# Designing a nanobody against an Arcobacter sensor histidine kinase

Target, a sensor histidine kinase from Arcobacter (possibly one domain of it): MVLDIEADLKIYGNKNELTEAFLNIISNSKDVLKDKNEEDRLIFIKTKKLDKNRLVISFLDSGGGIDESIISKVLEPYFTTKHKSQGTGLGLTIVDKIVRERHKGIIEIYNEAFTYNQKQYIGACFSIIFDDKF

Binder, a nanobody, as it stands at the start: EVQLVESGGGTVQPGGSLRLSCEVSGTDFDIFKAGWDRQAPGKQRELVATINLFGFEYYADSVKGRFAISRDKDKNTVYLEMNNLKPEDTAVYYCDVKILIIEEGGAEKSWGQGTQVTVSS

In silico complex, binder last:
Amino acid sequence: MVLDIEADLKIYGNKNELTEAFLNIISNSKDVLKDKNEEDRLIFIKTKKLDKNRLVISFLDSGGGIDESIISKVLEPYFTTKHKSQGTGLGLTIVDKIVRERHKGIIEIYNEAFTYNQKQYIGACFSIIFDDKF
Amino acid sequence: EVQLVESGGGTVQPGGSLRLSCEVSGTDFDIFKAGWDRQAPGKQRELVATINLFGFEYYADSVKGRFAISRDKDKNTVYLEMNNLKPEDTAVYYCDVKILIIEEGGAEKSWGQGTQVTVSS
């Protein structure tokens, strides 16, 4: 896990709920990575200040990405109740609830190709954006 | 609304160099991911290079080691340095960005008009 945290960034909200959301994202990435070679199991976390007091926290893994046909569905509560898969569906549903419903944030999910230590990877990126106040 | 303007194309000899620029302008936007695509006549559009929020870069195999992408965070400008150019690099090059538009919430505004690069002897 590689961290790139800007100094003096603050997120206003419920600490326990936000911690739960972030841990669920990390746990989902760990589950996807468990079948990879040890050197290819990568999770990156970056925080950045955006314009007008918005903040982003981004989670990027090396897990091969998410099927494009289902990216728009992975946060849907109804999608999760139709698929009783432990971890993946339930964890992402709670992330959406915490971020969007309880903290009025935005969550963006997309695939990225990237180079790290001269090796190329494809992974899923979860970017959570918080407005200046709740 | 957000606008993308590519520049820096032109005609060069094989082995030459060019620097492409993409200036992104508008109000209340942020760039999550930026890159360059290209399309040669009669061919499909292909990804050339990207740079993400983490500063991680990606290059197509055909350009790796010859092209370098960079971003000026203060000017919302994306660059592509192209070295050791070959005739097969001849194409229209498009700037490609993933943008958060604050008032609309997470819409991607894709690319501009493109800039022609021609490599001929």
């Amino acid at each position: 896990m590689v961290l790139d945290i800007e100094a003096d960034l603050k997120i206003y909200g419920n600490k326990n709920e936000l911690t739960e959301a972030f841990l669920n994202i990390i746990s989902n990435s760990k589950d996807v990575l468990k079948d990879k070679n040890e050197e290819d199991r990568l999770i990156f976390i970056k925080t950045k200040k955006l314009d007008k007091n918005r903040l982003v926290i981004s989670f990027l893994d090396s897990g091969g990405g998410i099927d494009e046909s289902i990216i728009s569905k992975v946060l849907e509560p109804y999608f999760t109740t139709k698929h009783k898969s432990q971890g993946t569906g339930l964890g992402l549903t709670i992330v959406d609830k915490i971020v969007r419903e309880r903290h009025k944030g935005i969550i963006e999910i997309y695939n990225e190709a990237f180079t790290y230590n001269q090796k190329q990877y494809i992974g899923a990126c979860f970017s959570i954006i918080f407005d200046d106040k709740f | 609304e957000v606008q993308l303007v590519e520049s820096g194309g032109g005609t060069v000899q094989p082995g030459g160099s060019l620097r492409l620029s993409c200036e992104v302008s508008g109000t209340d936007f942020d760039i999550f991911k930026a890159g360059w695509d290209r399309q040669a006549p009669g061919k499909q559009r292909e990804l050339v290079a990207t740079i993400n929020l983490f500063g991680f870069e990606y290059y197509a195999d055909s350009v790796k080691g010859r092209f370098a992408i960079s971003r000026d965070k203060d000017k919302n400008t994306v660059y592509l340095e192209m070295n050791n150019l070959k005739p097969e690099d001849t194409a229209v090059y498009y700037c490609d960005v993933k943008i958060l538009i604050i008032e609309e919430g997470g819409a991607e505004k894709s690319w501009g008009q493109g800039t022609q690069v021609t490599v001929s002897s």

Histidine kinases use ATP to phosphorylate one of their own histidines and pass signals on. Residues are numbered sequentially along each chain shown, not by an antibody scheme. Every structure and every verdict on binding below is computed; none of it is measured.

The site is mostly strand surface on the target, and it mixes greasy patches with charge. Phe44, Leu60 and Phe114 form one hydrophobic area, while Leu50, Ile106 and Ile129 contribute to another. Around them lie the acids Asp51, Glu108, Glu112 and Asp131 and the bases Lys46, Lys48 and Arg54.

In the starting model, the binder's CDR1 sets Asp28 in a salt bridge with target Lys52, Asp30 against Leu50 but near the like-charged Asp51, and Phe32 on Tyr110 and Ile129. In CDR2, Asn52 hydrogen-bonds to Glu112, Leu53 covers Lys48, Phe54 and Phe56 fill the area around Phe44 and Leu60, Glu57 pairs backbone to backbone with Thr115, and Tyr58 covers Ala113 and Gln120. In CDR3, Lys98 forms a salt bridge with Glu108 and Ile102 rests on Arg54. This is the first reference; each design below is compared with the reference of its moment.

## 1. N52G, Y58F and K98G

The first design makes two swaps in CDR2, N52G and Y58F, and one in CDR3, K98G. Together they are predicted to weaken binding, so the reference stays. Asn52 gives up its hydrogen bond to target Glu112, and Gly98 has no steady contact where Lys98 had paired with Glu108. Phe58 still covers Ala113 and Gln120. The loss of two polar links to acids probably matters, though the three swaps are not separated.

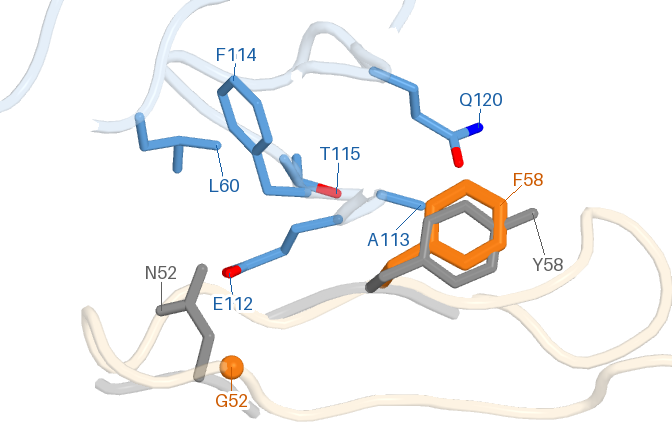
With the old side chain gray, the new one orange and the target blue, Y58F and N52G are shown near Glu112, Ala113 and Gln120. In every panel, a dashed line is a polar contact in that particular model; a bond that most other predictions lack is treated as absent in the text.

## 2. Y58G, L100N and I102Y

Here Y58G in CDR2 joins L100N and I102Y in CDR3. Predicted affinity decreases, and the reference is unchanged. Tyr102 keeps the contact with Arg54 and adds Ile106, Ile129 and a hydrogen bond to Asp131; Asn100 now rests on Ile129. Gly58, however, no longer reaches the target. The new CDR3 contacts may not repay the lost tyrosine, but that is only an inference from a combined change.

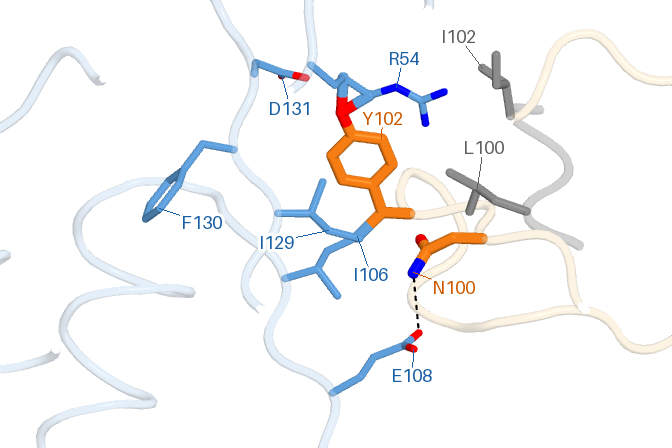
I102Y and L100N beside target residues Arg54, Ile106, Ile129 and Asp131, with the old binder laid onto the new pose.

## 3. D28L, F32L and G106D

Two CDR1 swaps, D28L and F32L, come with G106D in CDR3. Predicted affinity is about level with the reference, which is kept. Leu28 loses the salt bridge with Lys52, and Asp106 brings a negative charge close to target Glu108. Leu32 moves from Tyr110 and Ile129 to Glu108. Elsewhere, Lys33 gains contact with Tyr110 and Leu100 with Ile106, which perhaps offsets the losses.

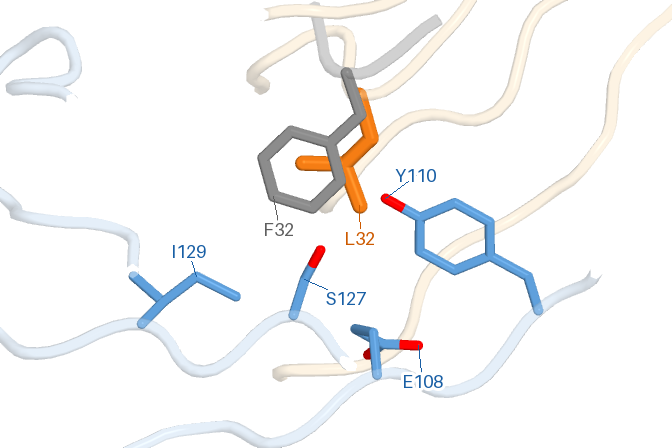
F32L in CDR1, drawn with target residues Glu108, Tyr110, Ser127 and Ile129.

## 4. K33R and Y58I

This design pairs K33R in CDR1 with Y58I in CDR2. It is predicted to weaken binding by a large margin, and the reference stands. In the reference, Lys33 lies only loosely near Asn111 and Glu112, while Tyr58 covers Ala113 and Gln120. The model of the new complex is too uncertain to read contacts from, so it cannot say which swap does the damage.

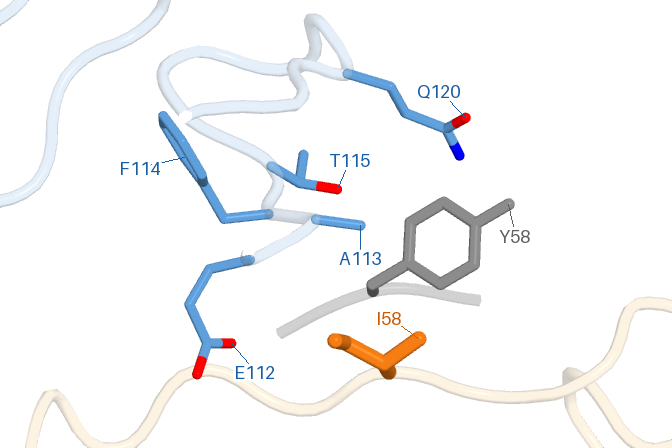
Y58I in CDR2, near target residues Glu112, Ala113, Thr115 and Gln120.

## 5. D30N, Y59F and I102P

D30N in CDR1, Y59F in CDR2 and I102P in CDR3 are tried together. The result is predicted to bind about as well as the reference, and none of the three is carried forward. Asn30 stays on Leu50 without a negative charge beside Asp51, and Pro102 still rests on Arg54. Phe59 makes a backbone hydrogen bond to Gln120. Against that, Asp28 loses its salt bridge with Lys52, so gains and losses plausibly cancel.

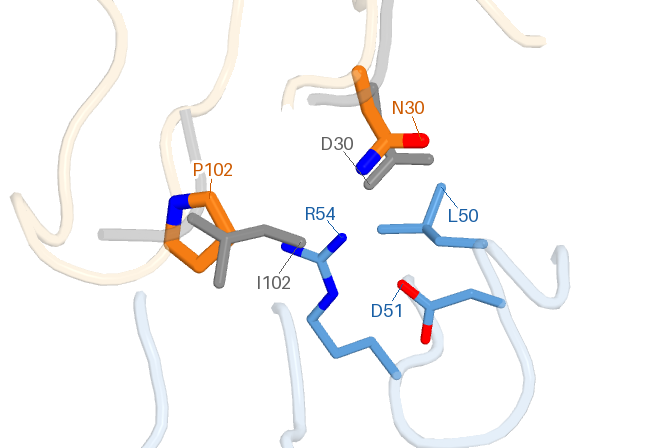
D30N and I102P, with target residues Leu50, Asp51 and Arg54.

## 6. L53I and L100Y

One swap falls in CDR2, L53I, and one in CDR3, L100Y. The pair is predicted to strengthen binding and becomes the new reference. Ile53 covers Lys48 just as Leu53 did. Leu100 had only grazed Leu50, Ile106 and Ile129, whereas Tyr100 lies firmly on Ile106 and Ile129. Phe32 also gains Val56, and Lys33 forms a salt bridge with Glu112. The larger aromatic ring probably suits this greasy patch, although L53I is not tested apart from it.

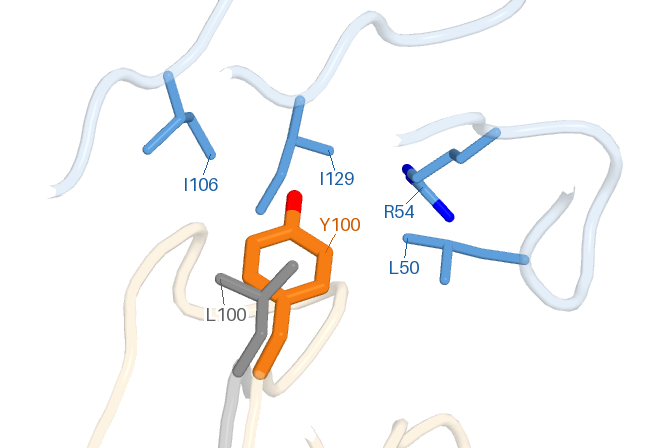
L100Y in CDR3, beside target residues Leu50, Arg54, Ile106 and Ile129.

## 7. K98W and Y100I

Both swaps are in CDR3: K98W and Y100I. Predicted affinity decreases, so Lys98 and Tyr100 remain in the reference. Trp98 finds no steady contact, where Lys98 had at least grazed Tyr110. Ile100 holds on to Ile129 but lets go of Ile106. Phe32 shifts as well, gaining Tyr110 while losing Leu50, Val56 and Ile129. The smaller side chain at 100 likely covers less of the hydrophobic patch.

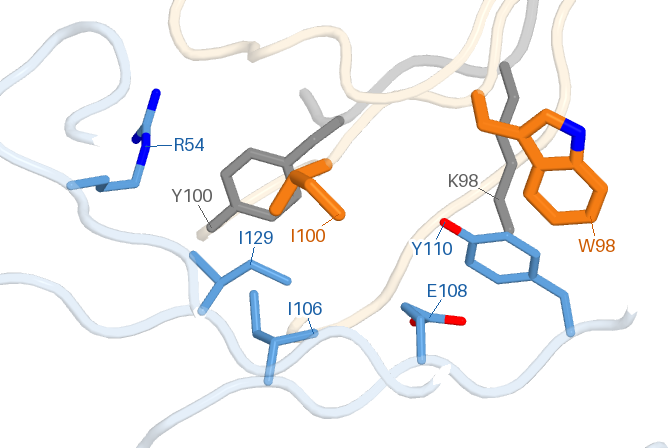
Y100I and K98W, near target residues Ile106, Glu108, Tyr110 and Ile129.

## 8. D30H, F56M and G105R

Each binding loop takes one swap: D30H in CDR1, F56M in CDR2, G105R in CDR3. Binding is predicted to strengthen, and all three enter the reference. His30 touches Leu50 and hydrogen-bonds to Asp51, which Asp30 had faced with a like charge. Met56 keeps every contact of Phe56: Phe44, Lys46, Leu60 and Phe114. Arg105 adds a salt bridge with Asp131, a hydrogen bond to the backbone of Lys104, and contact with Ile106 and Phe134. Salt bridges from Asp28 and Lys33 disappear. Better charge matching with the target's acids is the likely benefit, shared among swaps that are not separated.

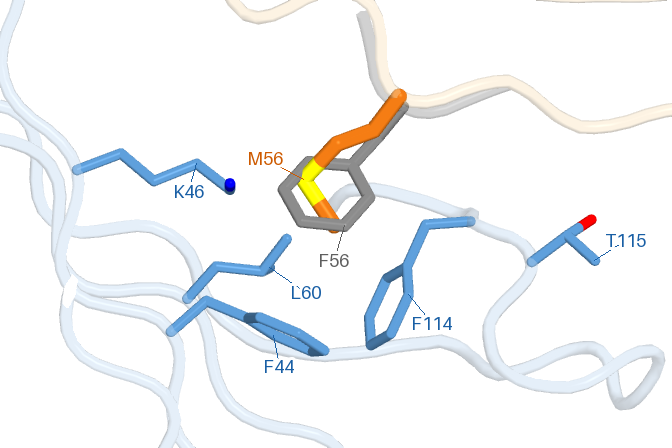
F56M in CDR2, set among target residues Phe44, Lys46, Leu60 and Phe114.

## 9. F32Q, F54R and I102Y

F32Q in CDR1, F54R in CDR2 and I102Y in CDR3 make up this design. Predicted affinity decreases sharply; the reference holds. There, Phe32 covers Leu50, Val56, Ser127 and Ile129, Phe54 lies along Lys46, Thr47, Lys48 and Ser58, and Ile102 sits on Arg54. No trustworthy arrangement emerges for the new complex. Placing an arginine among lysines is a plausible problem, but the contacts cannot confirm it.

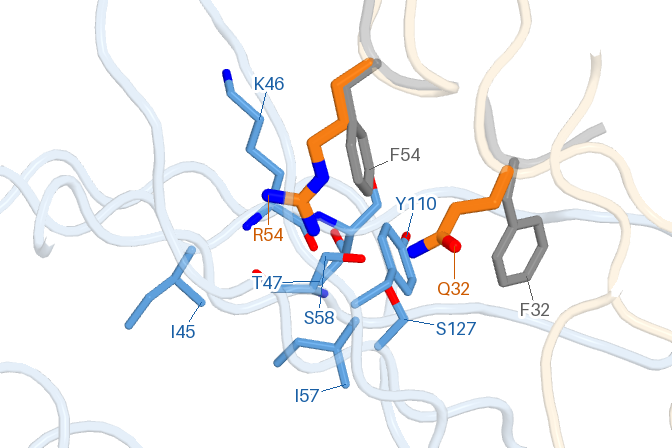
F54R and F32Q near target residues Lys46, Thr47, Ser58 and Ser127, with the variant laid onto the earlier design's pose.

## 10. F32R and F54Y

The swaps are F32R in CDR1 and F54Y in CDR2. This design is predicted to weaken binding, and the reference does not change. Arg32 leaves the Leu50, Val56 and Ile129 surface for Tyr110. Tyr54 hydrogen-bonds to Ser58 and to the backbone of Phe44, but the whole pose shifts: Ile53 loses Lys48 and Met56 loses Lys46. A charged side chain probably fits poorly on the greasy surface that Phe32 covers.

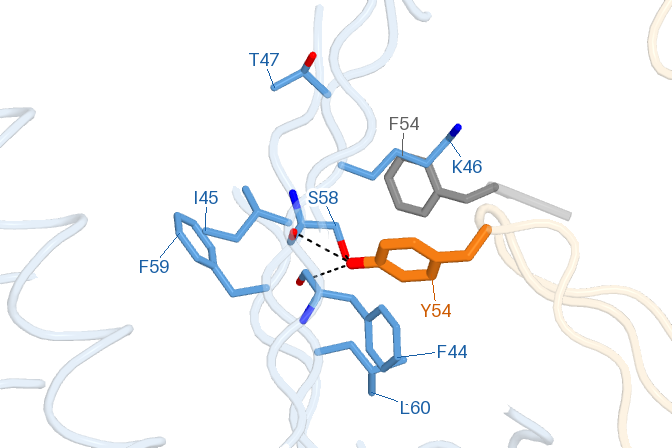
F54Y in CDR2, with target residues Phe44, Lys46, Ser58 and Leu60.

## 11. F32G, F54L and I102N

Three hydrophobic positions change at once: F32G, F54L and I102N. A large drop in predicted affinity follows, and the reference is retained. The three original side chains cover Leu50 and Ile129, Lys46 to Lys48, and Arg54 respectively. The modelled complex is again too uncertain to show what replaces those contacts. Loss of hydrophobic bulk is a reasonable suspicion, with no way to apportion it.

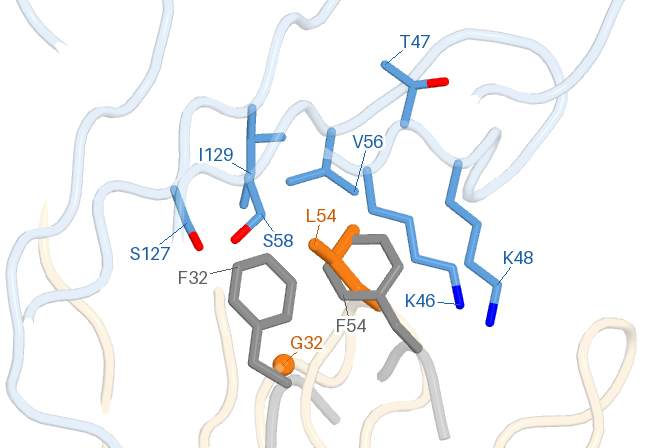
F54L and F32G, drawn with target residues Lys46, Lys48, Val56, Ser58 and Ile129.

## 12. K98L and R105I

Two basic CDR3 residues become aliphatic through K98L and R105I. The design is predicted to weaken binding, leaving the reference in place. Leu98 still rests on Tyr110. Ile105 merely grazes Glu108, giving up the salt bridge with Asp131 and the contacts with Lys104, Ile106 and Phe134. Gly106 gains a backbone hydrogen bond to Glu108, while Lys33 loses Glu112. The missing positive charge at 105 is the likelier cause, though K98L is not excluded.

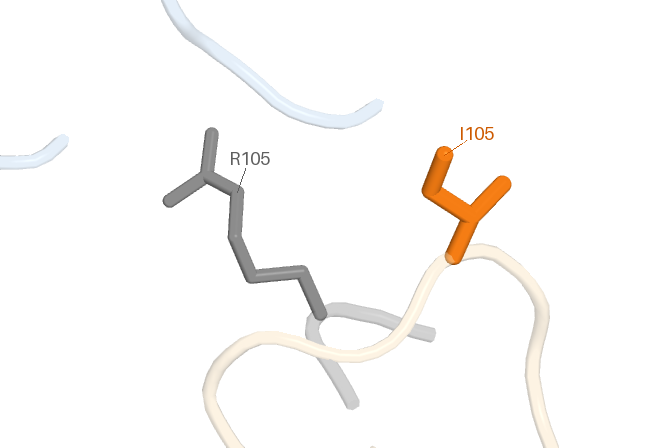
R105I in CDR3, with the old binder laid onto the new pose and no target residue close enough to be drawn.

## 13. Y58I, K98I and I102G

Y58I in CDR2 is combined with K98I and I102G in CDR3. Predicted affinity falls by a large amount, so the reference stays. Tyr58 had covered Ala113 and Gln120, Lys98 had touched Tyr110, and Ile102 had rested on Arg54. The new complex has no dependable model, and its contacts explain nothing further. Y58I has now appeared in two designs with large predicted losses, each time with companions.

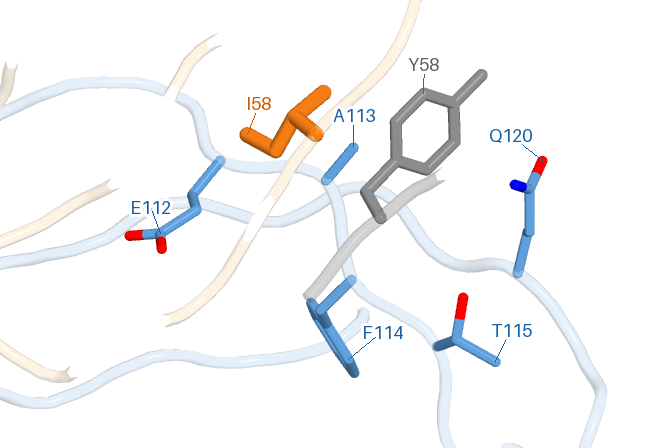
Y58I in CDR2, facing target residues Glu112, Ala113, Phe114 and Gln120.

## 14. F32T and Y58H

F32T in CDR1 meets Y58H in CDR2. Binding is predicted to weaken greatly, and neither swap is kept. Here the contacts can be read: Thr32 has no steady partner in place of Leu50, Val56, Ser127 and Ile129, and His58 keeps Ala113 but not Gln120. Lys33 loses its hydrogen bond to the backbone of Asn111, and Arg105 its contact with Ile106. Threonine is probably too small and polar to replace the phenylalanine.

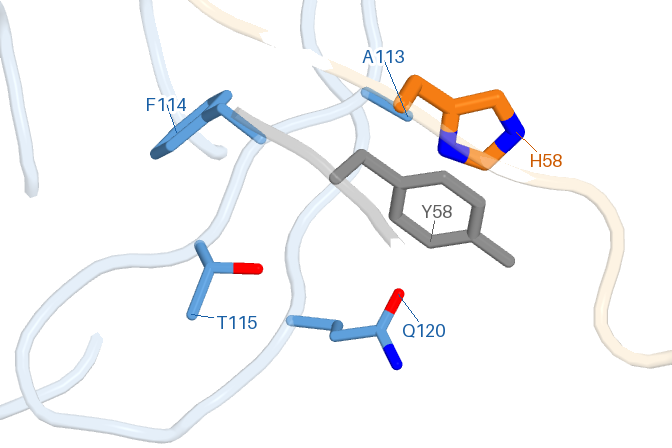
Y58H in CDR2, beside target residues Ala113, Phe114, Thr115 and Gln120.

## 15. K33R, F54Y and R105F

This design carries K33R in CDR1, F54Y in CDR2 and R105F in CDR3. It is predicted to bind far more weakly than the reference, which stands. R105F removes the positive charge that pairs with Asp131, a plausible contributor. Lys33 had met Asn111 and Glu112, and Phe54 the stretch from Lys46 to Lys48. The new model is not reliable enough to show the fate of any of these contacts.

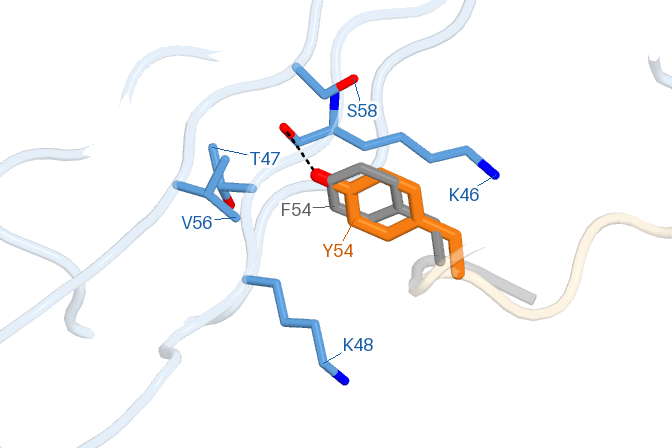
F54Y in CDR2, with target residues Lys46, Thr47, Lys48 and Ser58.

## 16. F54Y, K98R and A107V

F54Y in CDR2 is joined by K98R and A107V in CDR3. Together they are predicted to strengthen binding, and all three pass into the reference. Tyr54 keeps Lys46, Thr47, Lys48 and Ser58 and adds hydrogen bonds to Ser58 and to the backbone of Lys46. Arg98 stays on Tyr110. Val107 stays on Glu108 but loses a backbone hydrogen bond to it, and Lys33 loses its bond to the backbone of Asn111. The tyrosine's added polar group probably helps, yet F54Y also appears in two weaker designs, so its value depends on its companions.

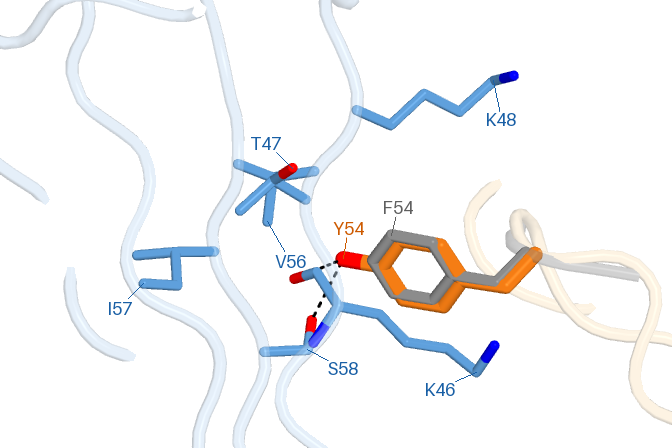
F54Y in CDR2, near target residues Lys46, Thr47, Lys48 and Ser58.

## 17. F32L, E57I and R105N

F32L, E57I and R105N change one residue in each loop. Predicted affinity barely differs from that of the reference, which is kept. Leu32 holds only Ile129, and Asn105 keeps Ile106 but loses the salt bridge with Asp131. Ile57 preserves the backbone pairing with Thr115. Arg98 gains a salt bridge with Glu108 and Tyr100 gains Arg54, which may compensate.

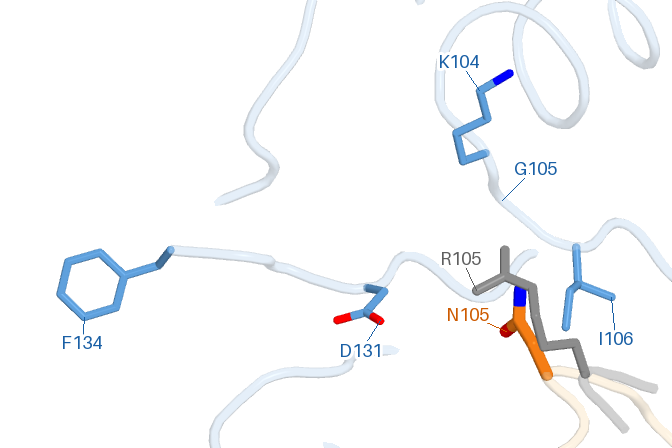
R105N in CDR3, with target residues Lys104, Ile106, Asp131 and Phe134.

## 18. D28E and E57I

D28E in CDR1 and E57I in CDR2 form this design. It is predicted to match the reference closely, and the reference remains. Residue 28 has no steady contact either before or after the swap. Residue 57 meets Thr115 through its backbone, which Ile57 maintains, so a changed side chain there probably matters little.

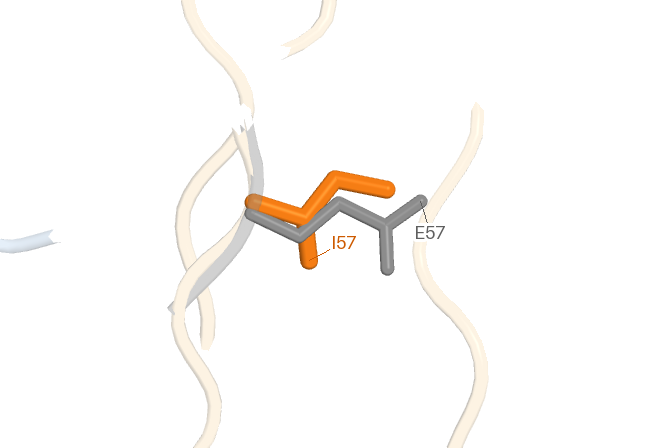
E57I in CDR2, where no target residue is close enough to be drawn.

## The final design

The best design overall is the one from section 16. It carries D30H, L53I, F54Y, F56M, K98R, L100Y, G105R and A107V, and is predicted to bind far more strongly than the start.

The final binder: EVQLVESGGGTVQPGGSLRLSCEVSGTDFHIFKAGWDRQAPGKQRELVATINIYGMEYYADSVKGRFAISRDKDKNTVYLEMNNLKPEDTAVYYCDVRIYIIEERGVEKSWGQGTQVTVSS

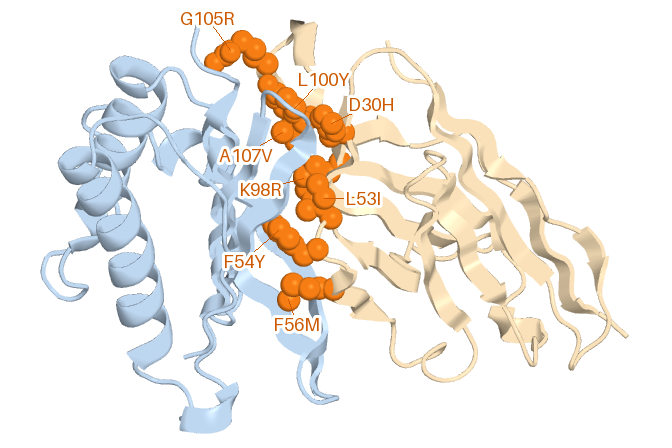
The whole final complex, with the target pale blue, the binder pale orange and the side chains that differ from the start as orange spheres.

## What this target wants from a binder

The predictions favor a hydrophobic residue at 32, over Leu50, Val56 and Ile129. Phenylalanine is the choice kept and leucine is tolerated, while designs with glutamine, glycine, threonine or arginine there all fall. At 100, tyrosine is favored over Ile106 and Ile129; designs with asparagine or isoleucine do worse.

In CDR2, an aromatic at 54 suits the Lys46 to Ser58 surface, with tyrosine helping only in some company. Phenylalanine and methionine both cover the greasy area at 56. Tyrosine at 58 is worth keeping, since every design that replaces it is predicted to be weaker, even where phenylalanine preserves the contacts. Asn52 is best left to bond with Glu112. Position 57 works through its backbone and leaves room for change.

The acids favor basic or polar partners: histidine at 30 near Asp51, and arginine at 105 near Asp131. Asparagine at 105 is tolerated in one combination, but designs with isoleucine or phenylalanine there weaken. At 98, lysine or arginine is the safer choice, as designs with glycine, tryptophan, leucine or isoleucine all lose. At 102, isoleucine is kept and proline tolerated.

What to avoid, on these predictions, is small or polar residues at 32, loss of the tyrosine at 58, and K33R, which appears only in designs with large losses. Most swaps are tested in company, so these remain leanings about positions, not proof about single residues.